Side-chain swaps in a nanobody against a DUF86 domain-containing protein

The starting design is a 115-residue nanobody that sits across helices and neighbouring loops of a DUF86 domain-containing protein from Blastochloris sulfoviridis, using its framework as well as all three CDR loops. All structures and binding outcomes here are computed predictions, and none comes from an experiment.

Target: MSSSCRSTSPGWHASSNGTPSMPTDRPAVRFQDIIEAIDSIRAYVGDMEPADLVEHTLVLDGVAYCLLRISEAAMKLGPAADTLAPGQPWPQIRTVGNWLRHRYDGVDIEIVRRIVWHDLDGLRAACARALETLGEQG

Starting design: QVQLQESGGGLVQPGGSLRLSCAASGSTIKNYVVGWYRQPPGKQREWVATITKKGGTSYADSVKGRFAISRDNAKNTVYLQMNDLKPEDTAVYYCNAISADSDSWGQGTQVTVSS

This is the structural model for those sequences.
């Protein structure tokens, strides 16, 4: 468990020692993890207005945890994310946890609101298409 | 499980063409989505093109119209046809084969575009 949270290098594109990027374990599982985290966020926010998020601390904590799950799955996907879901901002997705931990209050909330109400649908659709692509018969 | 070997790189003048091959062994390439990546000198590796199991293709904006990815499952090989090459295309090119359960990389082939 603890080893999966360790980050030892800046950015995945620049292999820390010039070695190739680590192979992605179970790409389909990682895309499914992202979809499930998105669906949890949708369930947590329900019909809430974006402005109300700051007043619902338990919901906000749940959303933040799901965003961290998305970030971890994106890190584990590595380059496979770009191969299978080109056009998504994978570098930003991988670093969303950094914004949540290094916050100025207004900035953190606005970033969370934008992701939840504006960015998740596109990401979910891209991950669903990636799963369809992986499941195709050749 | 699948093992990949790139070939076809070399030195070419601007405006020229090369065809890269990604030959698969140990398993049939038809079961994989295949991507091409490149790593320019001193820069990070970047995505170039993808071909799906059913032959759908996509390309990075920087190569659209000049590069074409294709697959020949009978020869267990994926190709990258590179036309109208520019000095900016100089890089080590890698192929990458992805299934639901695995992710495999080739060792790379050097492409150098210079006069």
């Amino acid at each position: 468990m603890s080893s999966s949270c360790r980050s030892t290098s800046p950015g995945w594109h620049a292999s820390s020692n010039g070695t190739p990027s680590m192979p992605t374990d179970r790409p389909a599982v990682r895309f499914q993890d992202i979809i499930e985290a998105i669906d949890s966020i949708r369930a947590y926010v329900g019909d809430m207005e974006p402005a109300d998020l700051v007043e619902h601390t338990l919901v906000l904590d749940g959303v933040a945890y799901c965003l961290l799950r998305i970030s971890e799955a994106a890190m584990k996907l590595g380059p496979a994310a770009d191969t299978l879901a080109p056009g998504q901002p994978w570098p930003q997705i991988r670093t969303v946890g950094n914004w949540l931990r290094h916050r100025y209050d207004g900035v953190d909330i606005e970033i969370v609101r934008r992701i939840v109400w504006h960015d998740l649908d596109g990401l979910r659709a891209a991950c669903a298409r990636a799963l369809e692509t992986l499941g195709e018969q050749g | 499980q699948v093992q990949l070997q790139e070939s076809g790189g070399g030195l070419v003048q601007p405006g020229g063409s090369l065809r890269l091959s990604c030959a698969a062994s140990g398993s049939t390439i038809k079961n994989y989505v295949v991507g091409w990546y490149r790593q320019p000198p001193g820069k990070q590796r970047e995505w170039v093109a993808t071909i799906t199991k059913k032959g759908g293709t996509s390309y990075a904006d920087s190569v659209k119209g000049r590069f074409a990815i294709s697959r020949d499952n009978a020869k267990n090989t994926v190709y990258l046809q590179m036309n109208d090459l520019k000095p900016e295309d100089t890089a080590v090119y890698y192929c990458n084969a992805i299934s639901a359960d695995s992710d495999s990389w080739g060792q790379g082939t050097q492409v150098t575009v210079s006069s």

Numbering is sequential along each chain and follows no antibody scheme. Target Thr83 is central, with hydrogen bonds to binder Tyr37, Thr50 and Asn96. Binder Val33, Trp47, Ile98 and Trp105 pack around it, while CDR2 meets the target near Thr133 and Glu136. Each variant is made from the best design so far, the incumbent.

S102T alters a CDR3 serine that grazes target Pro27. The swap is expected to leave binding about unchanged and is not kept. The threonine only brushes target Thr24, Arg26 and Pro27, and a new backbone hydrogen bond between binder Asp101 and target Arg26 brings no evident benefit.

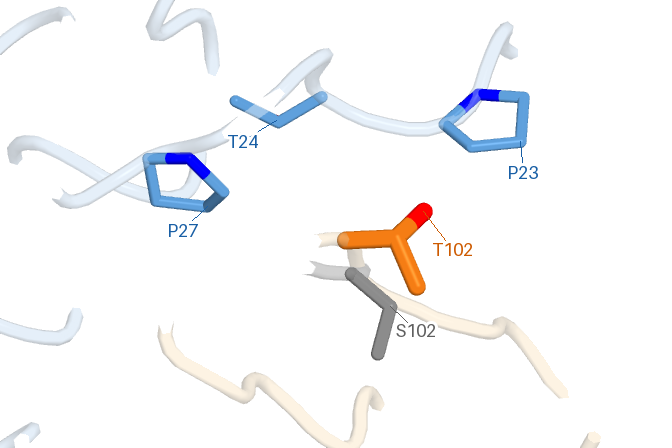
S102T, with the old side chain gray, the new one orange, and target Pro23, Thr24 and Pro27 blue. The close-ups each come from a single predicted structure, whose polar contacts are dashed; the text goes by what most predictions agree on, which may be fewer bonds.

D103A replaces a CDR3 aspartate in faint contact with target Ala80. For this variant, predicted binding improves, and it becomes the incumbent. The alanine rests against target Thr24, where a small nonpolar group may fit more easily than a carboxylate that needs water around it.

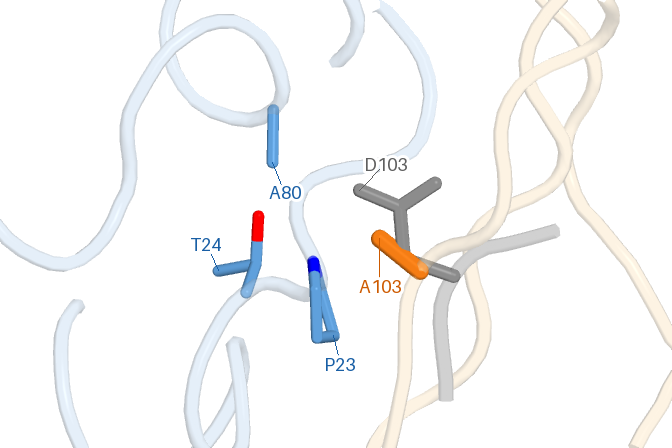
D103A beside target Pro23, Thr24 and Ala80.

T50M changes a CDR2 threonine that lies against target Thr83 and hydrogen-bonds to its backbone. Judged against the incumbent, it confers no clear change in modelled binding and is set aside. Methionine keeps the packing without the bond, so its larger nonpolar surface may compensate.

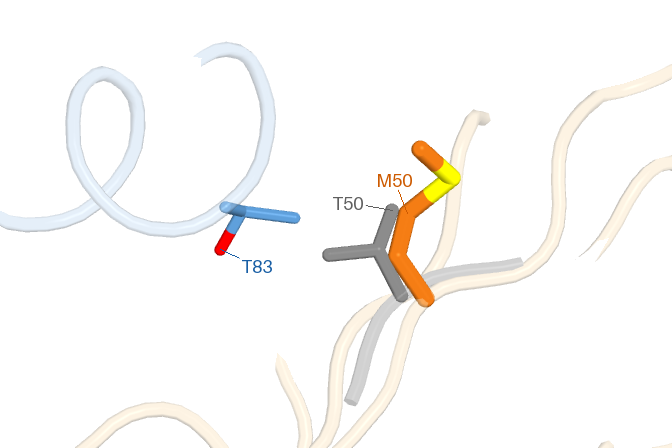
T50M beside target Thr83.

K53L removes a CDR2 lysine that hydrogen-bonds to the backbone of target Leu134 and Glu136. The swap sharply decreases the binder's predicted affinity. Leucine lies against target Gln137 and Gly138 instead, and the likely cost is that its side chain cannot donate hydrogen bonds at this helix end.

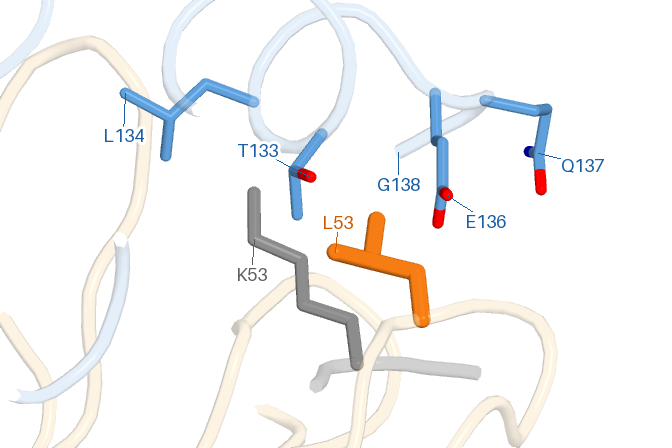
K53L with target Thr133, Leu134, Glu136, Gln137 and Gly138.

D101T exchanges a CDR3 aspartate that skims target Arg26 and Pro27. The expectation is that binding stays much the same, so the incumbent stands. The threonine remains peripheral and binder Lys54 gains contact with target Gln137; the negative charge appears dispensable.

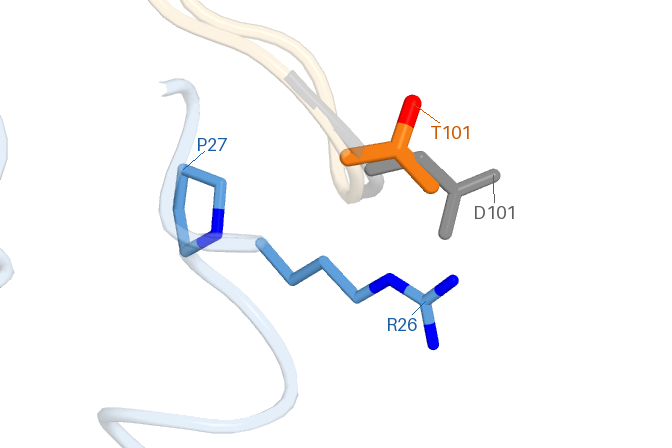
D101T near target Arg26 and Pro27.

D101W/S102L enlarges two CDR3 residues that lightly touch target Pro27 and, for the aspartate, Arg26. For this variant, computed binding deteriorates severely. No reliable placement on the target emerges. The added bulk may crowd the loop, but neither swap can be singled out.

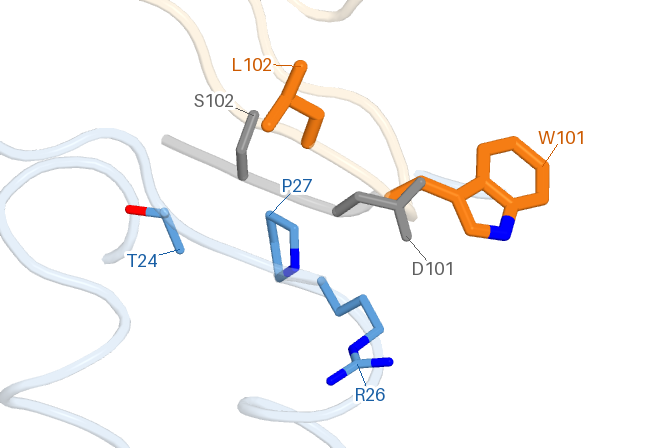
D101W/S102L near target Thr24, Arg26 and Pro27.

I98Q/D101E replaces a CDR3 isoleucine packed against target Pro27, Ala80, Thr83 and Leu84, along with the aspartate near target Arg26 and Pro27. Judged against the incumbent, the pair confers improved predicted binding and is carried forward with D103A. The binder shifts: its Gln98 meets target Ala80 and Leu84, its Glu101 grazes target Asp25, and its Ser58 reaches target Pro86. Binder Ala100 loses its backbone hydrogen bond to target Ala28. The new seating may explain the gain, which cannot be assigned to either swap alone.

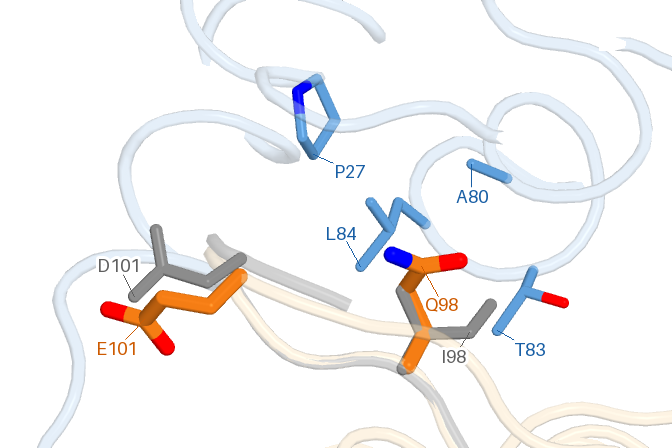
I98Q/D101E, with the old binder laid onto the new pose, beside target Pro27, Ala80, Thr83 and Leu84.

V34T puts a hydroxyl on a CDR1 residue that scarcely reaches target Thr83. The change greatly decreases modelled affinity. The threonine has no consistent target contact, and the interface does not explain the loss. This position usually faces the nanobody core, where polarity could disturb the fold.

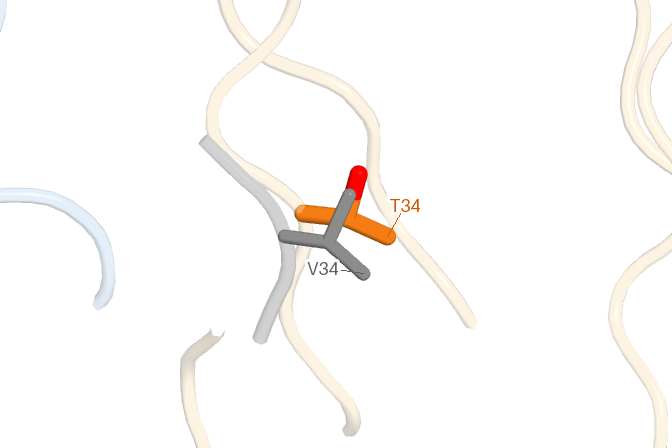
V34T, with no target residue close enough to draw.

T52I changes a CDR2 threonine resting on target Thr133. The prediction is that it weakens binding greatly. The complex no longer has a well-defined arrangement, perhaps because a larger side chain branched close to the backbone cannot adjust to this spot.

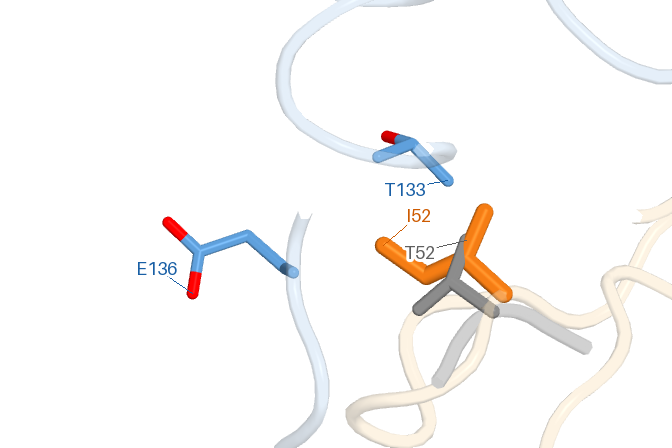
T52I near target Thr133 and Glu136.

V33F places an aromatic ring where a CDR1 valine meets target Thr83, Leu84 and Thr133. For this variant, expected binding deteriorates sharply. The binder's position becomes uncertain, suggesting that the ring is too large for a snug fit against these helices.

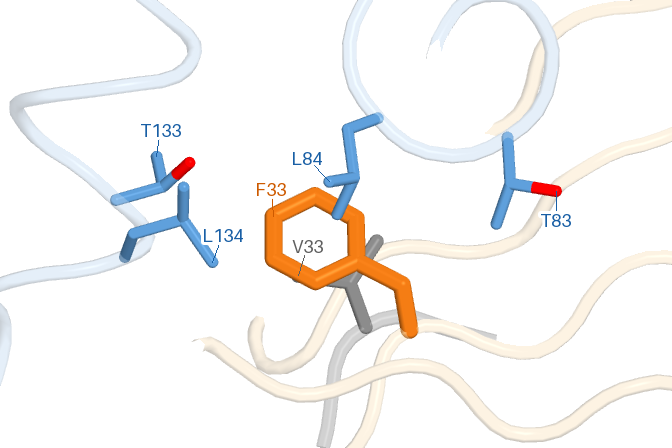
V33F with target Thr83, Leu84, Thr133 and Leu134.

S58I replaces the CDR2 serine lying against target Pro86. Relative to the incumbent, it confers much diminished predicted binding. Isoleucine still packs against the same proline, so the contacts leave the loss unexplained.

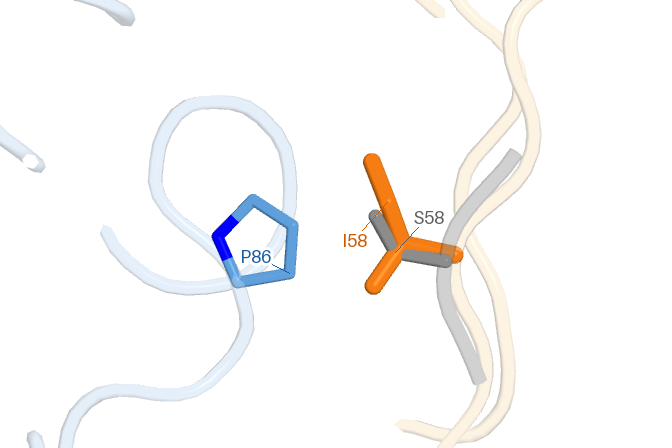
S58I beside target Pro86.

K54H/A100F alters a CDR2 lysine resting on target Glu136 and a CDR3 alanine that skirts target Asp25, Pro27 and Leu134. Together the swaps strongly decrease computed affinity. No dependable binding geometry results. Lost charge beside the glutamate or crowding by the phenyl ring could be responsible.

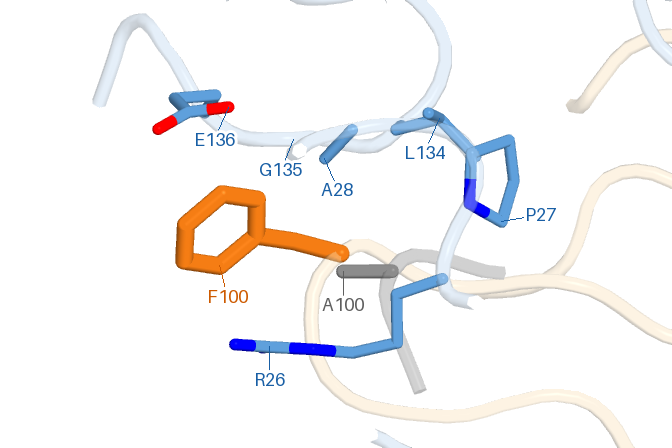
A100F near target Arg26, Pro27, Ala28 and Leu134 to Glu136.

G35P/T50P changes a CDR1 glycine just touching target Thr83 and the CDR2 threonine hydrogen-bonded to that residue's backbone. The pair is expected to weaken binding severely. The binder cannot be placed with confidence, plausibly because prolines distort the strands supporting its binding face.

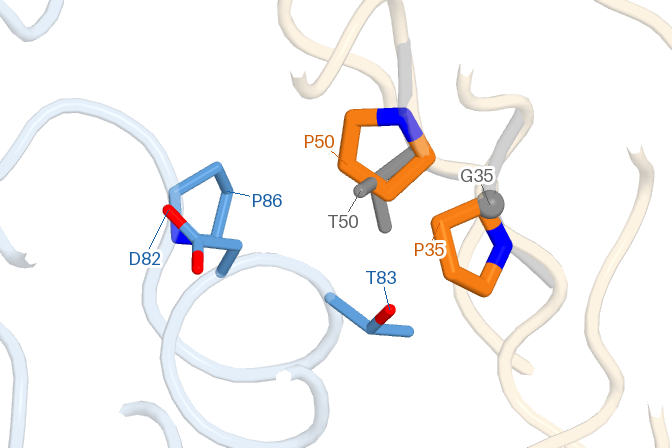
G35P/T50P laid onto the earlier design's pose, with target Asp82, Thr83 and Pro86.

N96Y replaces the CDR3 asparagine that hydrogen-bonds to target Thr83. For this variant, modelled binding improves, and it becomes the incumbent. Tyrosine lies against target Pro23, Pro79 and Thr83, while binder Trp105 gains contact with target Ser21 and binder Gln98 leaves target Leu84. Aromatic rings pair well with prolines, and this broader packing probably outweighs the lost hydrogen bond.

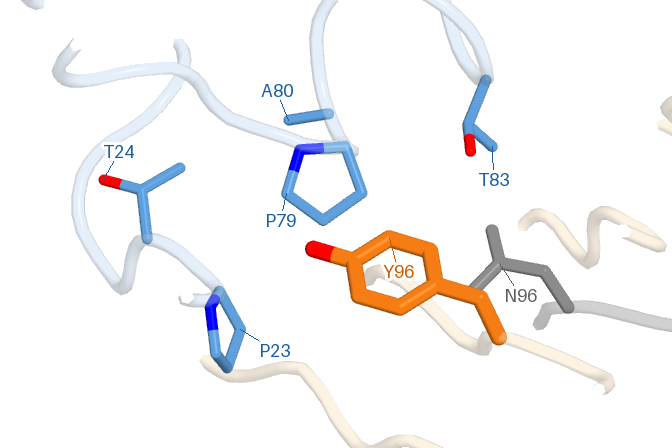
N96Y with target Pro23, Thr24, Pro79, Ala80 and Thr83.

G35Q/A100G adds a side chain to the glycine beside target Thr83 and trims the alanine near target Asp25, Pro27 and Leu134. Against the incumbent, it confers far poorer predicted binding. The bound arrangement is unresolved; glutamine may lack room, or the new glycine may loosen CDR3.

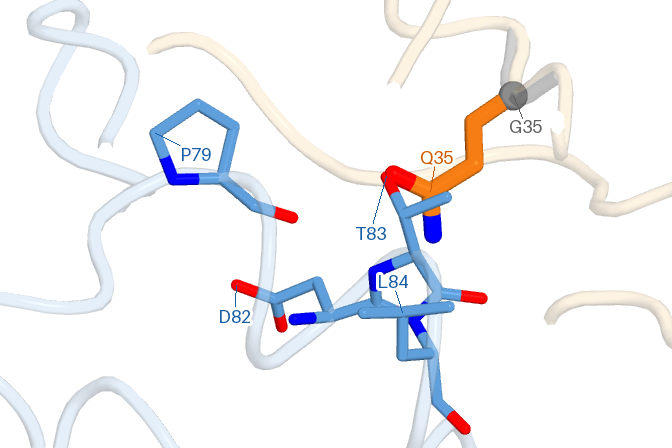
G35Q laid onto the earlier design's pose, with target Pro79, Asp82, Thr83 and Leu84.

G35S changes only that glycine at the edge of target Thr83. The swap steeply decreases the binder's expected affinity. Again no trustworthy complex forms. As serine alone does this, the position seems to need glycine's lack of bulk or its backbone freedom, consistent with the proline and glutamine variants.

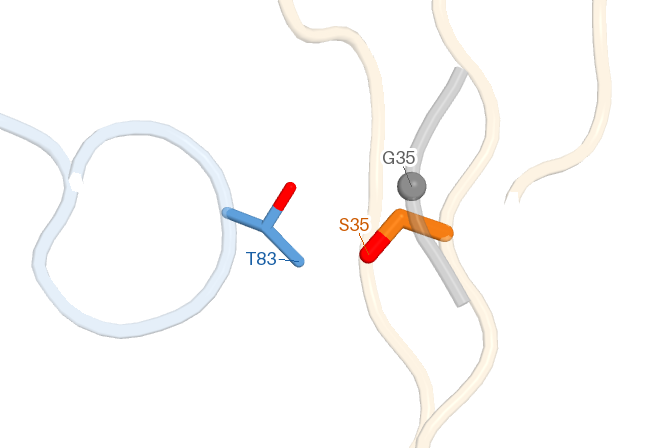
G35S beside target Thr83.

T52M returns to the CDR2 threonine on target Thr133. It is predicted to leave binding roughly unchanged and is not adopted. Methionine reaches target Pro86 instead. Binder Val33 gains contact with target Thr83, and binder Lys53 with target Gly138 and the Thr133 backbone, while binder Lys54 and Trp105 lose their packing on target Glu136 and Ser21, respectively. These changes may cancel, with flexible methionine finding room that isoleucine cannot.

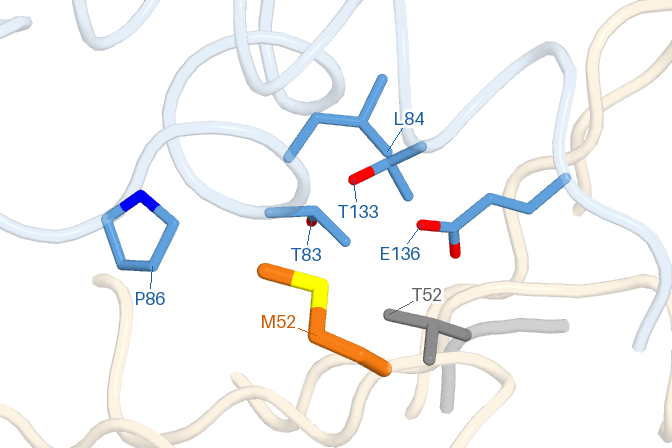
T52M with target Thr83, Leu84, Pro86, Thr133 and Glu136.

V33Y/K53F replaces the CDR1 valine on target Leu84 and the CDR2 lysine bonded to the backbone of target Leu134 and Glu136. For this variant, computed binding deteriorates greatly. The tyrosine packs against target Thr83, Leu84 and Thr133, hydrogen-bonding to the last, and the phenylalanine meets target Thr133 and Gln137. Among other changes, binder Lys54 trades packing for a salt bridge with target Glu136, and binder Thr52 leaves target Thr133. The new contacts apparently cannot offset the added bulk or the lost backbone bonds, in line with V33F and K53L.

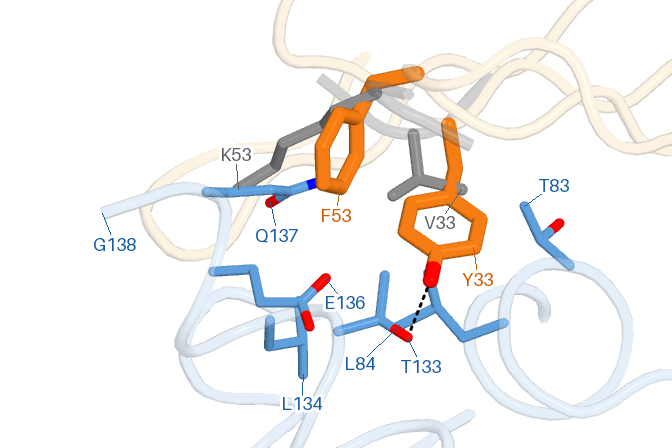
V33Y/K53F with target Thr83, Leu84, Thr133, Leu134 and Glu136 to Gly138.

The best design overall carries N96Y/I98Q/D101E/D103A. It is predicted to bind far better than the starting design, through a confidently modelled interface.

Final design: QVQLQESGGGLVQPGGSLRLSCAASGSTIKNYVVGWYRQPPGKQREWVATITKKGGTSYADSVKGRFAISRDNAKNTVYLQMNDLKPEDTAVYYCYAQSAESASWGQGTQVTVSS

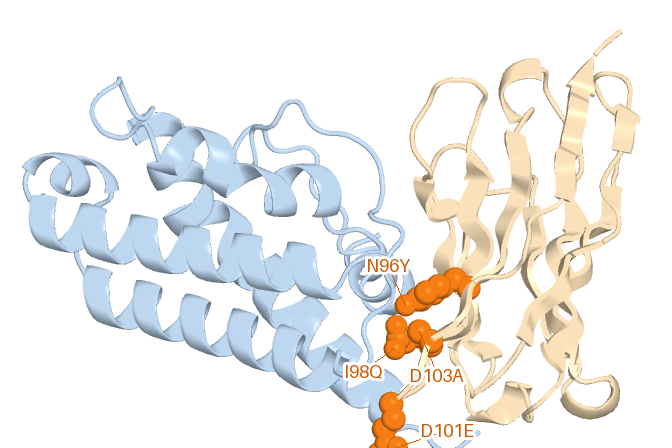
The final complex, with the target pale blue, the binder pale orange and the side chains that differ from the start as orange spheres.

The predictions favor a binder that surrounds target Thr83 with hydrogen bonds and covers the nearby prolines with aromatic rings. Binder Tyr37 and Thr50 supply those bonds, while binder Tyr37, Trp47, Tyr96 and Trp105 together cover target Pro23, Pro79 and Pro86. On one flank, binder Lys53 bonds to the backbone of target Leu134 and Glu136, with binder Lys54 alongside. On the other, binder Arg45, Trp105 and Gln98 bond to the backbone of target Thr19, Ser21 and Thr24, respectively.

In the binder, the predictions prefer tyrosine at 96, alanine at 103, and Gln98 with Glu101 as a pair. They also favor retaining compact Val33, Val34, Gly35 and Ser58 and the hydrogen-bonding lysine at 53. Methionine at 50 or 52 and threonine at 101 or 102 are tolerated without gain. The changes to avoid are aromatic rings at 33, a polar residue at 34, a side chain at 35, nonpolar residues at 53, isoleucine at 52 or 58 and, on the evidence of paired swaps only, bulky hydrophobic groups at 100 to 102.